Shaping a helical minibinder against a DUF541 protein

The target is a DUF541 domain-containing protein from Desulfobacterales, possibly one domain of it: MYDVKADIDKNRIYITIGRLEDEAEMQSLAQAASTECRKLKKEFTCITDLRKYEIQDDMFEDYVKQAQEAMIRAGMSKVVRVRRETGLLGHFQFDNVSMDVGYHAENVTTMEEAEKILDEKAE

We start from this 91-residue minibinder: MDIDKVLEKEDRNEVVEEVLDFAEEVLKEAKSEEQKAVVNLFKMKLLKLREVLKEMGDTEKEREEFELQMRIMYKNFMKKMKKVEEEEAKQ

Backbone model:
Amino acid sequence: MYDVKADIDKNRIYITIGRLEDEAEMQSLAQAASTECRKLKKEFTCITDLRKYEIQDDMFEDYVKQAQEAMIRAGMSKVVRVRRETGLLGHFQFDNVSMDVGYHAENVTTMEEAEKILDEKAE
Amino acid sequence: MDIDKVLEKEDRNEVVEEVLDFAEEVLKEAKSEEQKAVVNLFKMKLLKLREVLKEMGDTEKEREEFELQMRIMYKNFMKKMKKVEEEEAKQ
């Protein structure tokens, strides 16, 4: 399951990722992220909620990279990821892809903290 | 390196250290800046994983995720190194 929603008033995209059933769902998620961020203005921000995410095989990393590159090209300025408080490695897979693309995302444990960080932008 | 054999070790820290040792050997043999960059990025990911393990429990599910993550990281590293070596061989 996944959910992708743009909030035009906040200029922010919200992505929730849980267990993905197959490659078709992974491709659909990447396409939805690309499509939804086009509703936003340059310098939009992103919160990716990974609290329900289960680590996927390396095939999914290609779709994560595709989505991240598309959002960067669309003008994404900052992303915060929300992870579980437990030590599971789902978020680490996203950190690895971010390193390959050449940027860093902050990880937090609550939506409130993610919103606070992005609302307090250093601009 | 045989990642299946390395993952037979029960201690996840010993697994990471063995893969780091392997990465160091590959770095010593690297013949180009591009090869070195691929190895160094792999090492950075391993060092970050080592830090995550300090906060991680060791349940069956956590072990399964660790093994999957290590296999993914190793597979991707080997693929990138092979690709770089093939491009450089094309002179």
């Amino acid at each position: 399951m996944y959910d992708v929603k743009a909030d035009i008033d906040k200029n922010r995209i919200y992505i929730t990722i849980g267990r993905l059933e197959d490659e078709a769902e992974m491709q659909s998620l990447a396409q939805a992220a690309s499509t939804e961020c086009r509703k936003l203005k340059k310098e939009f921000t992103c919160i990716t909620d990974l609290r329900k995410y289960e680590i996927q095989d390396d095939m999914f990393e290609d779709y994560v990279k595709q989505a991240q590159e598309a959002m960067i090209r669309a003008g994404m300025s900052k992303v915060v990821r929300v992870r579980r408080e437990t030590g599971l490695l789902g978020h680490f897979q996203f950190d690895n892809v971010s390193m390959d693309v050449g940027y860093h995302a902050e990880n937090v444990t609550t939506m409130e903290e993610a919103e606070k960080i992005l609302d307090e932008k250093a601009e | 390196m045989d990642i299946d054999k390395v993952l037979e070790k029960e201690d996840r820290n010993e697994v990471v250290e063995e893969v780091l040792d392997f990465a160091e050997e590959v770095l010593k043999e690297a013949k180009s800046e591009e090869q070195k960059a691929v190895v160094n990025l792999f090492k950075m990911k391993l060092l970050k994983l080592r830090e995550v393990l300090k906060e991680m429990g060791d349940t069956e599910k956590e072990r399964e995720e660790f093994e999957l993550q290590m296999r993914i990281m190793y597979k991707n590293f080997m693929k990138k190194m092979k690709k770089v070596e093939e491009e450089e061989a094309k002179q």

The binder presents its third and fourth helices, and the loop between them, to the target. There it meets the hydrophobic side chains of Ile55, Leu88, Leu89, Phe92 and Met99, along with acidic residues that include Asp57, Asp58, Glu61 and Asp100. Every structure and binding effect we will discuss is computed rather than measured.

Design 1. We change the binder's leucine 68, on helix 4, to tyrosine, and predicted affinity is severely compromised. The leucine rests against the target's Ile55. Tyrosine keeps that contact and adds a hydrogen bond to the backbone of Gln56, but the binder's Gln69, Ile72 and Lys75 lose packing with the target's Ile55, Asp57 and Asp58, respectively. The large ring probably displaces its neighbours, so the starting design remains the current lead.

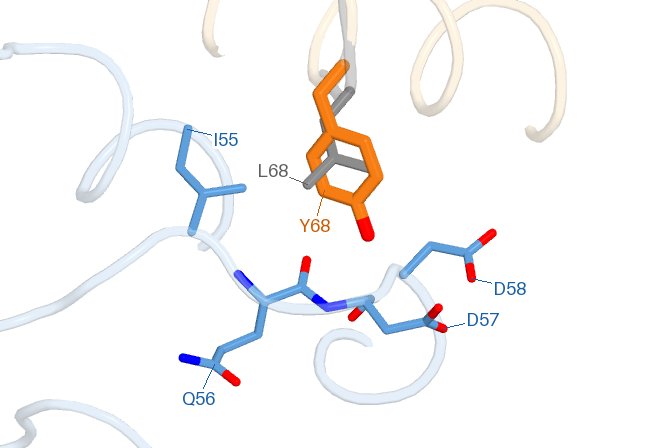
Leucine 68 to tyrosine near the target's Ile55, Gln56, Asp57 and Asp58, with the old side chain gray, the new one orange and target residues blue. The close-ups each come from a single predicted structure, whose polar contacts are dashed; the discussion ignores those that don't recur across predictions.

Design 2. With asparagine 76 to arginine, also on helix 4, predicted binding is enhanced. Asparagine offers a hydrogen bond to the target's Glu61. Arginine forms salt bridges with Asp58, Glu61 and Asp62, and hydrogen bonds to the backbone of Asp58. A long, positively charged side chain seems well suited to this acidic cluster, and we carry it forward.

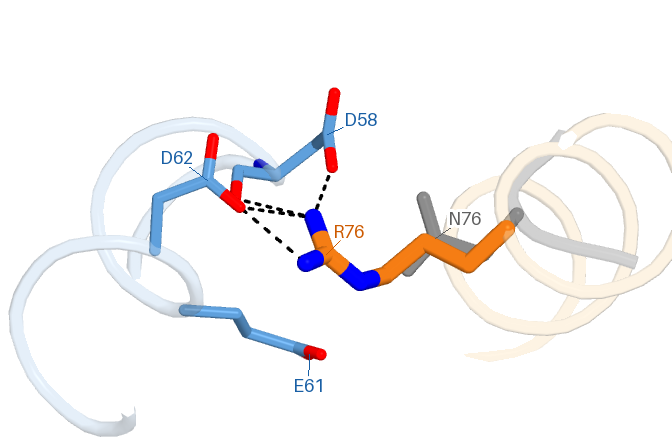
Asparagine 76 to arginine, with the target's Asp58, Glu61 and Asp62.

Design 3. Given methionine 56 to phenylalanine, lysine 61 to glutamate and leucine 68 to alanine, the variant is expected to surpass the current lead in binding. In the binder's loop, Met56 touches the target's Gly87 and Leu89, whereas Phe56 lies against Arg83, Thr86 and Gly87. On helix 4, position 61 gives up a salt bridge with the target's Glu54 but stays on Leu88, and Ala68 still meets Ile55. Nearby, the binder's Glu62 gains a hydrogen bond to the backbone of Gly87. We cannot yet divide the credit, and all three substitutions go forward.

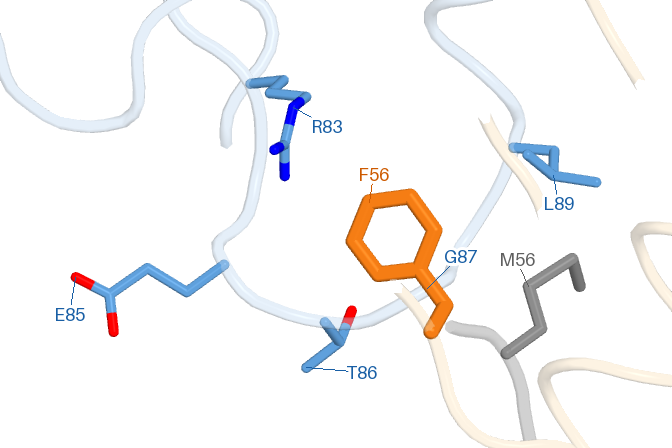
Methionine 56 to phenylalanine, with the target's Arg83, Glu85, Thr86, Gly87 and Leu89.

Design 4. The form combining leucine 49 to valine, glutamate 65 to methionine and methionine 73 to threonine is predicted to grip the target far less tightly. On helix 3, the shorter Val49 keeps the target's Phe92 but no longer reaches Leu89. On helix 4, Met65 loses the glutamate's hydrogen bonds to the backbone of Leu89 and Gly90, while Thr73 trades contact with Phe92 for a hydrogen bond to Asn96. Thinner hydrophobic packing may be responsible, but no substitution is isolated here, and we keep none.

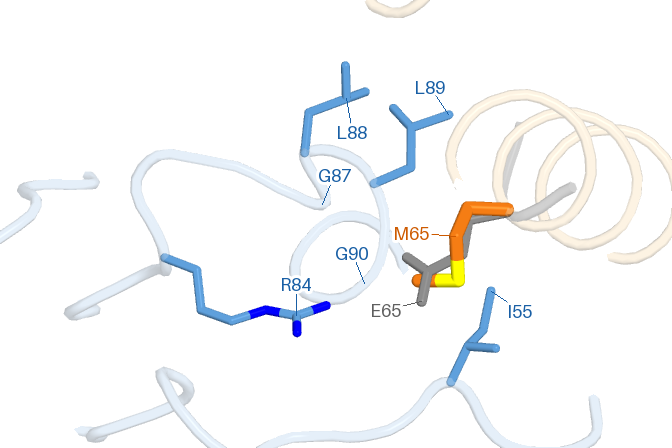
Glutamate 65 to methionine, with the target's Ile55, Arg84, Gly87, Leu88, Leu89 and Gly90.

Design 5. Returning the binder's glutamate 61 to lysine leaves the modelled complex about as stable as before. Either side chain leans on the target's Leu88, and the lysine does not recover its earlier salt bridge. Charge here seems to matter little, which points to position 56, position 68 or both for the gain in design 3. Glu61 stays in the current lead.

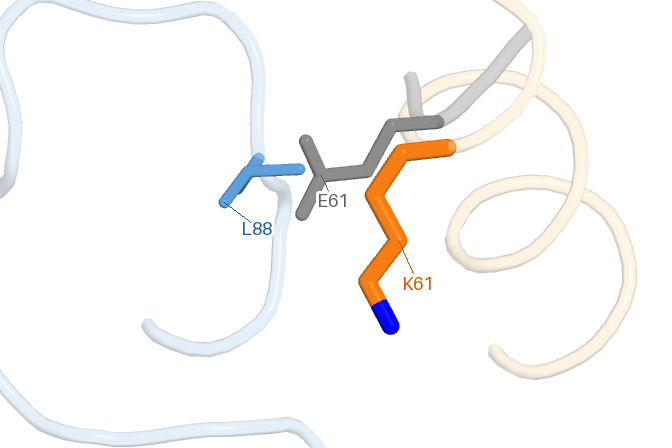
Glutamate 61 to lysine, beside the target's Leu88.

Design 6. The binder bearing alanine 68 to isoleucine is predicted to stick about as well as the current lead. Both residues touch the target's Ile55, but with isoleucine present, the binder's Gln69 and Ile72 lose their contacts with it. The added bulk may simply replace packing that the neighbours supply. We keep alanine.

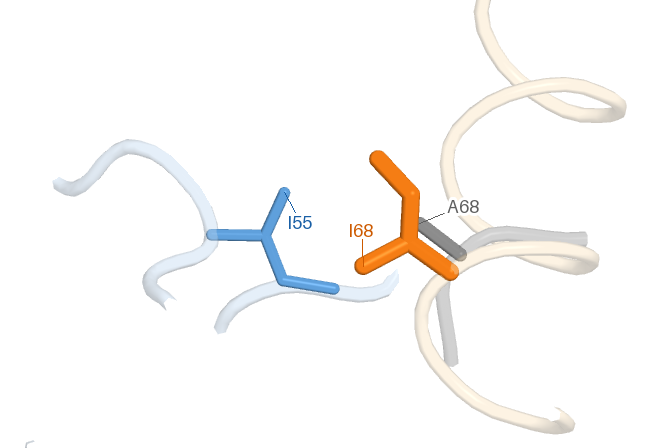
Alanine 68 to isoleucine, beside the target's Ile55.

Design 7. For glutamate 65 to methionine on its own, predicted affinity is essentially unaltered. Methionine retains the contacts with the target's Ile55 and Leu88 while giving up the backbone hydrogen bonds to Leu89 and Gly90. A flexible hydrophobic chain can apparently compensate, so the loss in design 4 probably involves position 49 or 73. Glutamate stays.

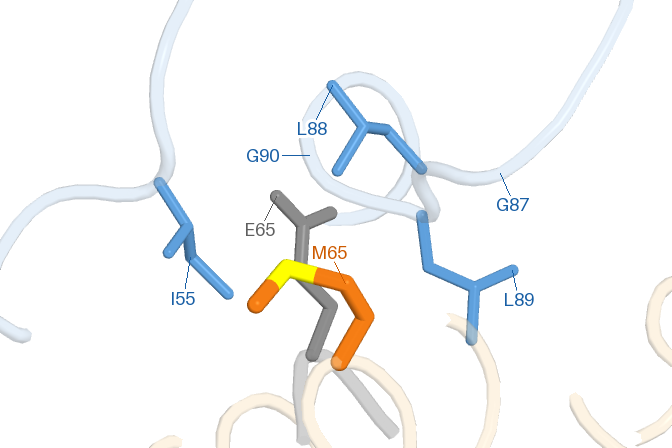
Glutamate 65 to methionine, with the target's Ile55, Gly87, Leu88, Leu89 and Gly90.

Design 8. Now we combine methionine 44 to tyrosine, lysine 48 to leucine and glutamate 65 to methionine, and predicted binding is sharply diminished. In the current lead, Met44 on helix 3 only grazes the target's Met99, while Lys48 lies across Phe92 and Met99. The variant cannot be placed reliably on the target, leaving no new contacts to read. Since Met65 alone is tolerated, suspicion falls on the helix 3 substitutions, singly or together. We discard the combination.

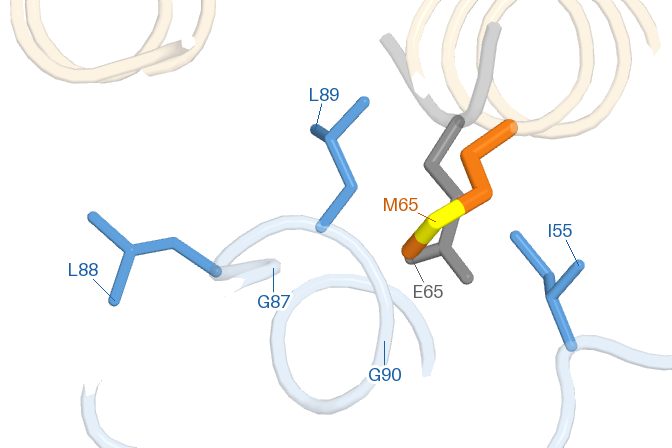
Glutamate 65 to methionine, one of this design's substitutions, with the target's Ile55, Gly87, Leu88, Leu89 and Gly90.

Design 9. Given glutamine 69 to phenylalanine, on helix 4, we expect the variant to bind better than the current lead. Glutamine touches the target's Ile55 and Phe92 and hydrogen bonds to Asn96 and the backbone of Leu89. Phenylalanine gives up those bonds and nestles among Ile55, Leu89, Phe92 and Gln93. The binder's Phe56 also reaches Leu89 and Phe92, and its Lys48 shifts from Phe92 to a salt bridge with Asp95. Filling this largely hydrophobic hollow with a ring appears to outweigh the lost polar bonds. This becomes the current lead.

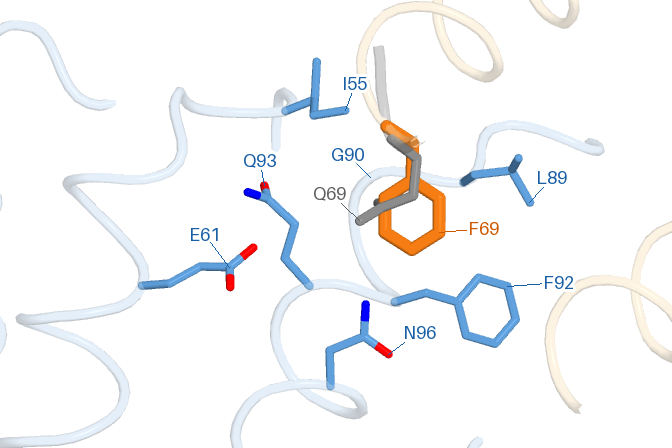
Glutamine 69 to phenylalanine, with the target's Ile55, Glu61, Leu89, Gly90, Phe92, Gln93 and Asn96.

Design 10. With isoleucine 72 to methionine, one turn further along, the modelled grip on the target is much looser. Isoleucine sits against the target's Ile55, Asp57 and Asp58. Methionine keeps Asp58 but leaves the others for Gln93, and the binder's Glu65 loses its hydrogen bond to Gly90. The compact, branched shape probably fits here better than a long, flexible one, so we retain Ile72.

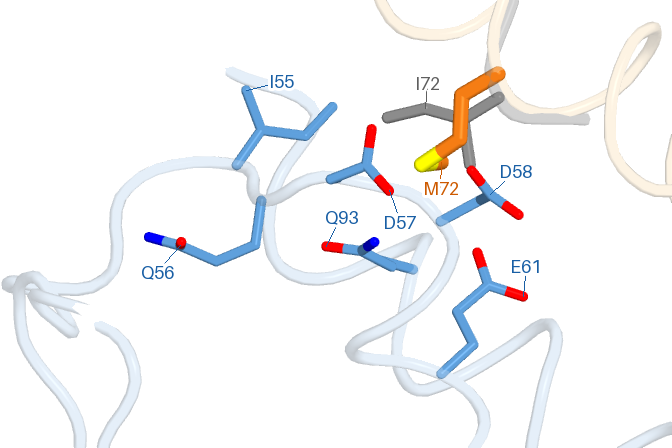
Isoleucine 72 to methionine, with the target's Ile55, Gln56, Asp57, Asp58, Glu61 and Gln93.

Design 11. Changing leucine 53 to isoleucine, on helix 3, is predicted to destabilize the complex. Leucine merely brushes the target's Leu89, and isoleucine makes no consistent contact. So small a direct change hardly explains the result. The effect may be indirect, since the binder's Phe56 loses the target's Phe92 and Lys48 loses Asp95. Leucine stays.

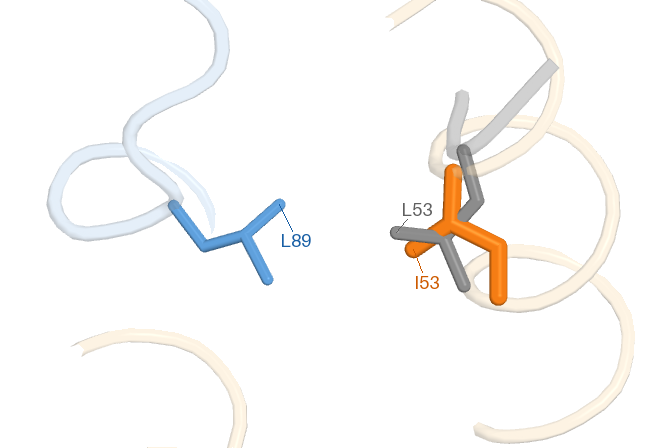
Leucine 53 to isoleucine, near the target's Leu89.

Design 12. The binder bearing lysine 45 to glutamate is expected to stick far worse than the current lead. From helix 3, the lysine runs along the target's Asn96 and Met99 and forms a salt bridge with Asp100. The variant has no dependable modelled placement, but putting a negative charge opposite Asp100 would plausibly turn attraction into repulsion. We keep lysine.

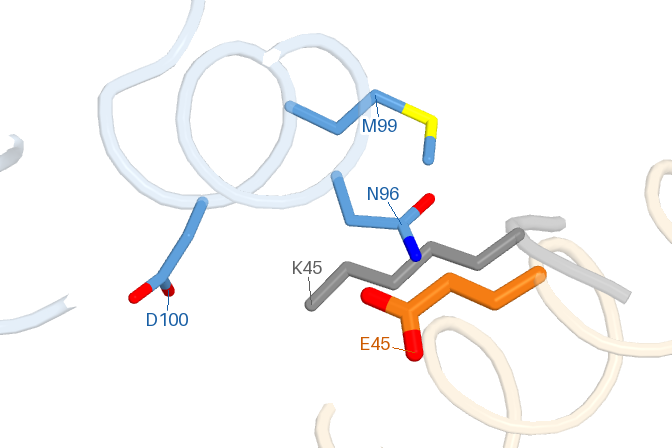
Lysine 45 to glutamate, with the target's Asn96, Met99 and Asp100.

Design 13. For glutamate 65 to leucine, alanine 68 to aspartate and phenylalanine 69 to tyrosine together, computed affinity is heavily compromised. All three original residues meet the target's Ile55, though Ala68 only lightly, and the variant yields no trustworthy bound arrangement. Leucine cannot make the glutamate's hydrogen bonds, aspartate brings charge beside Ile55, and tyrosine adds a hydroxyl in a hydrophobic hollow. Any of these could contribute, and none goes forward.

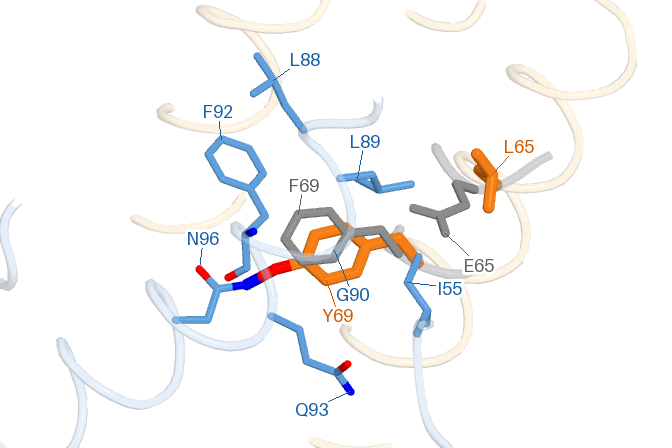
Phenylalanine 69 to tyrosine and glutamate 65 to leucine, with the target's Ile55, Leu88, Leu89, Gly90, Phe92, Gln93 and Asn96.

Design 14. With glutamate 65 to phenylalanine, predicted binding is greatly diminished. The ring contacts the target's Ile55, Leu88 and Leu89, but the backbone hydrogen bonds disappear. The binder's Leu49 and Phe56 also lose Leu89, and Phe56 leaves Arg83. Methionine lacks those same bonds and is tolerated in design 7, albeit before Phe69 arrives, so crowding by the rigid ring is the likelier cause. Glu65 remains.

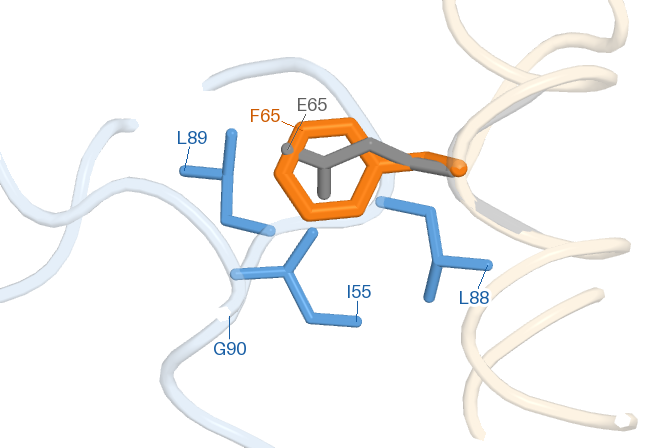
Glutamate 65 to phenylalanine, with the target's Ile55, Leu88, Leu89 and Gly90.

Design 15. Given leucine 41 to phenylalanine, on helix 3, the variant is expected to fall far short of the current lead in binding. Leucine rests on the target's Met99 and Asp100. With phenylalanine, the binder's position on the target is uncertain, so contacts cannot explain the loss. The ring may be too large for this spot, and we keep leucine.

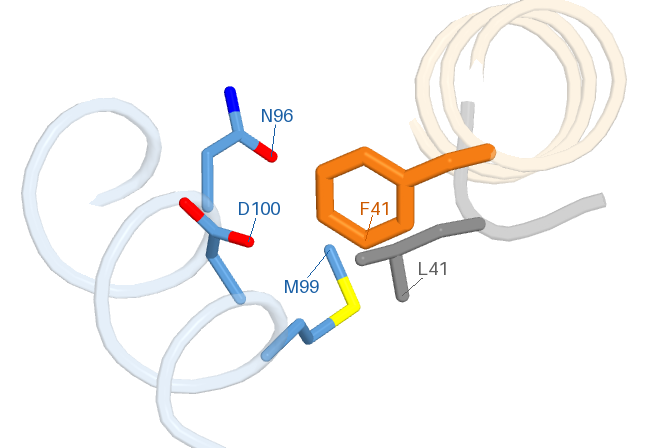
Leucine 41 to phenylalanine, with the target's Asn96, Met99 and Asp100.

Design 16. Taking phenylalanine 56 back to methionine gives a form predicted to hold the target less tightly. The ring spans the target's Arg83, Gly87, Leu89 and Phe92, while methionine reaches only Leu88 and Leu89. The binder's Glu62 and Glu65 also lose their hydrogen bonds to Gly87 and Gly90. This suggests that the ring helps seat the binder against the target's loop, and that it contributes to the gain in design 3. Phe56 stays.

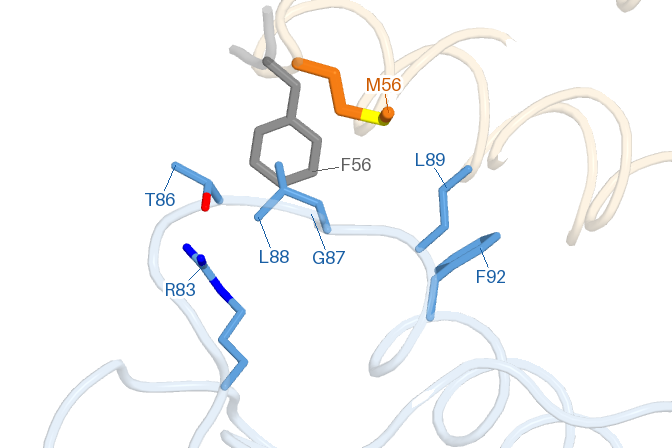
Phenylalanine 56 to methionine, with the target's Arg83, Thr86, Gly87, Leu88, Leu89 and Phe92.

Design 17. Changing alanine 68 to valine leaves the predicted stability of the complex about the same. Alanine now just skims the target's Ile55, and valine makes fuller contact without evident benefit. As with isoleucine, a modest aliphatic side chain seems to fit while adding little. The current lead keeps alanine.

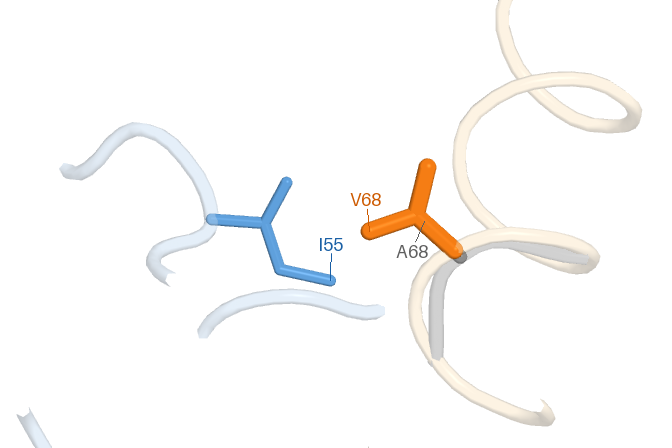
Alanine 68 to valine, beside the target's Ile55.

Design 18. The binder bearing glutamate 62 to serine, on helix 4, is predicted to adhere much more weakly than the current lead. Glutamate lies against the target's Gly87 and hydrogen bonds to its backbone. Serine has no stable contact, and the binder's Lys48 loses its salt bridge with Asp95. Serine is probably too short to secure the target's loop, so we keep glutamate.

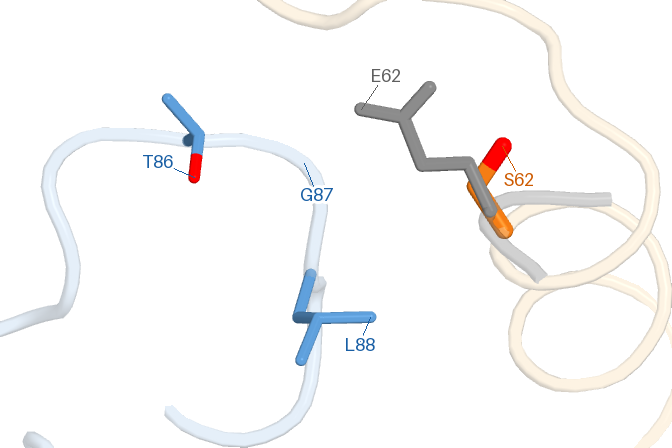
Glutamate 62 to serine, with the target's Thr86, Gly87 and Leu88.

The best overall is design 9, which carries Phe56, Glu61, Ala68, Phe69 and Arg76. Its interface is modelled with confidence, and it is predicted to bind far better than the starting design.

Here is its sequence: MDIDKVLEKEDRNEVVEEVLDFAEEVLKEAKSEEQKAVVNLFKMKLLKLREVLKEFGDTEEEREEFEAFMRIMYKRFMKKMKKVEEEEAKQ

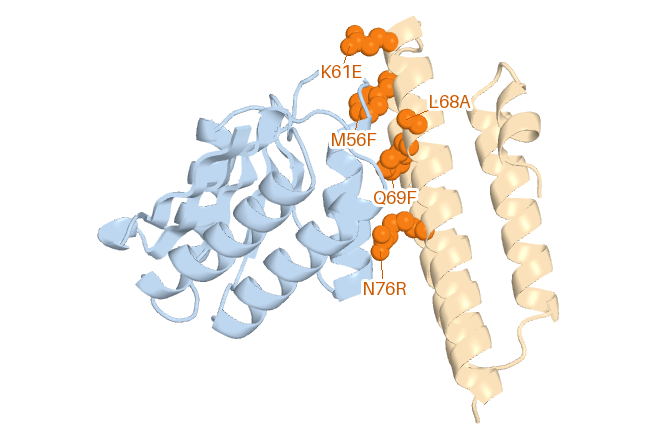
The whole final complex, with the target pale blue, the binder pale orange and the side chains that differ from the start as orange spheres.

So what does this target want from a binder? The predictions favor aromatic packing at the centre, with the binder's Phe69 among the target's Ile55, Leu89, Phe92 and Gln93, and Phe56 against the loop around Gly87. They favor a branched isoleucine at binder position 72, leucine at 41 and 53, and a glutamate at 62 that reaches the target's backbone. Position 65 suits glutamate, with methionine tolerated in an earlier lead.

On the flanks, they favor positive charge. The binder's Arg76, accompanied by Lys75 and Lys79, faces the acidic cluster around the target's Asp58, while Lys45 and Lys80 pair with Asp100. Binder position 61 accepts either charge, and 68 accepts small or medium aliphatic residues.

The predictions argue against the aromatic residues tried at binder positions 41, 65 and 68, an acid at 45, a short side chain at 62 and methionine at 56 or 72. A new contact appears most useful when it leaves the neighbouring residues well seated.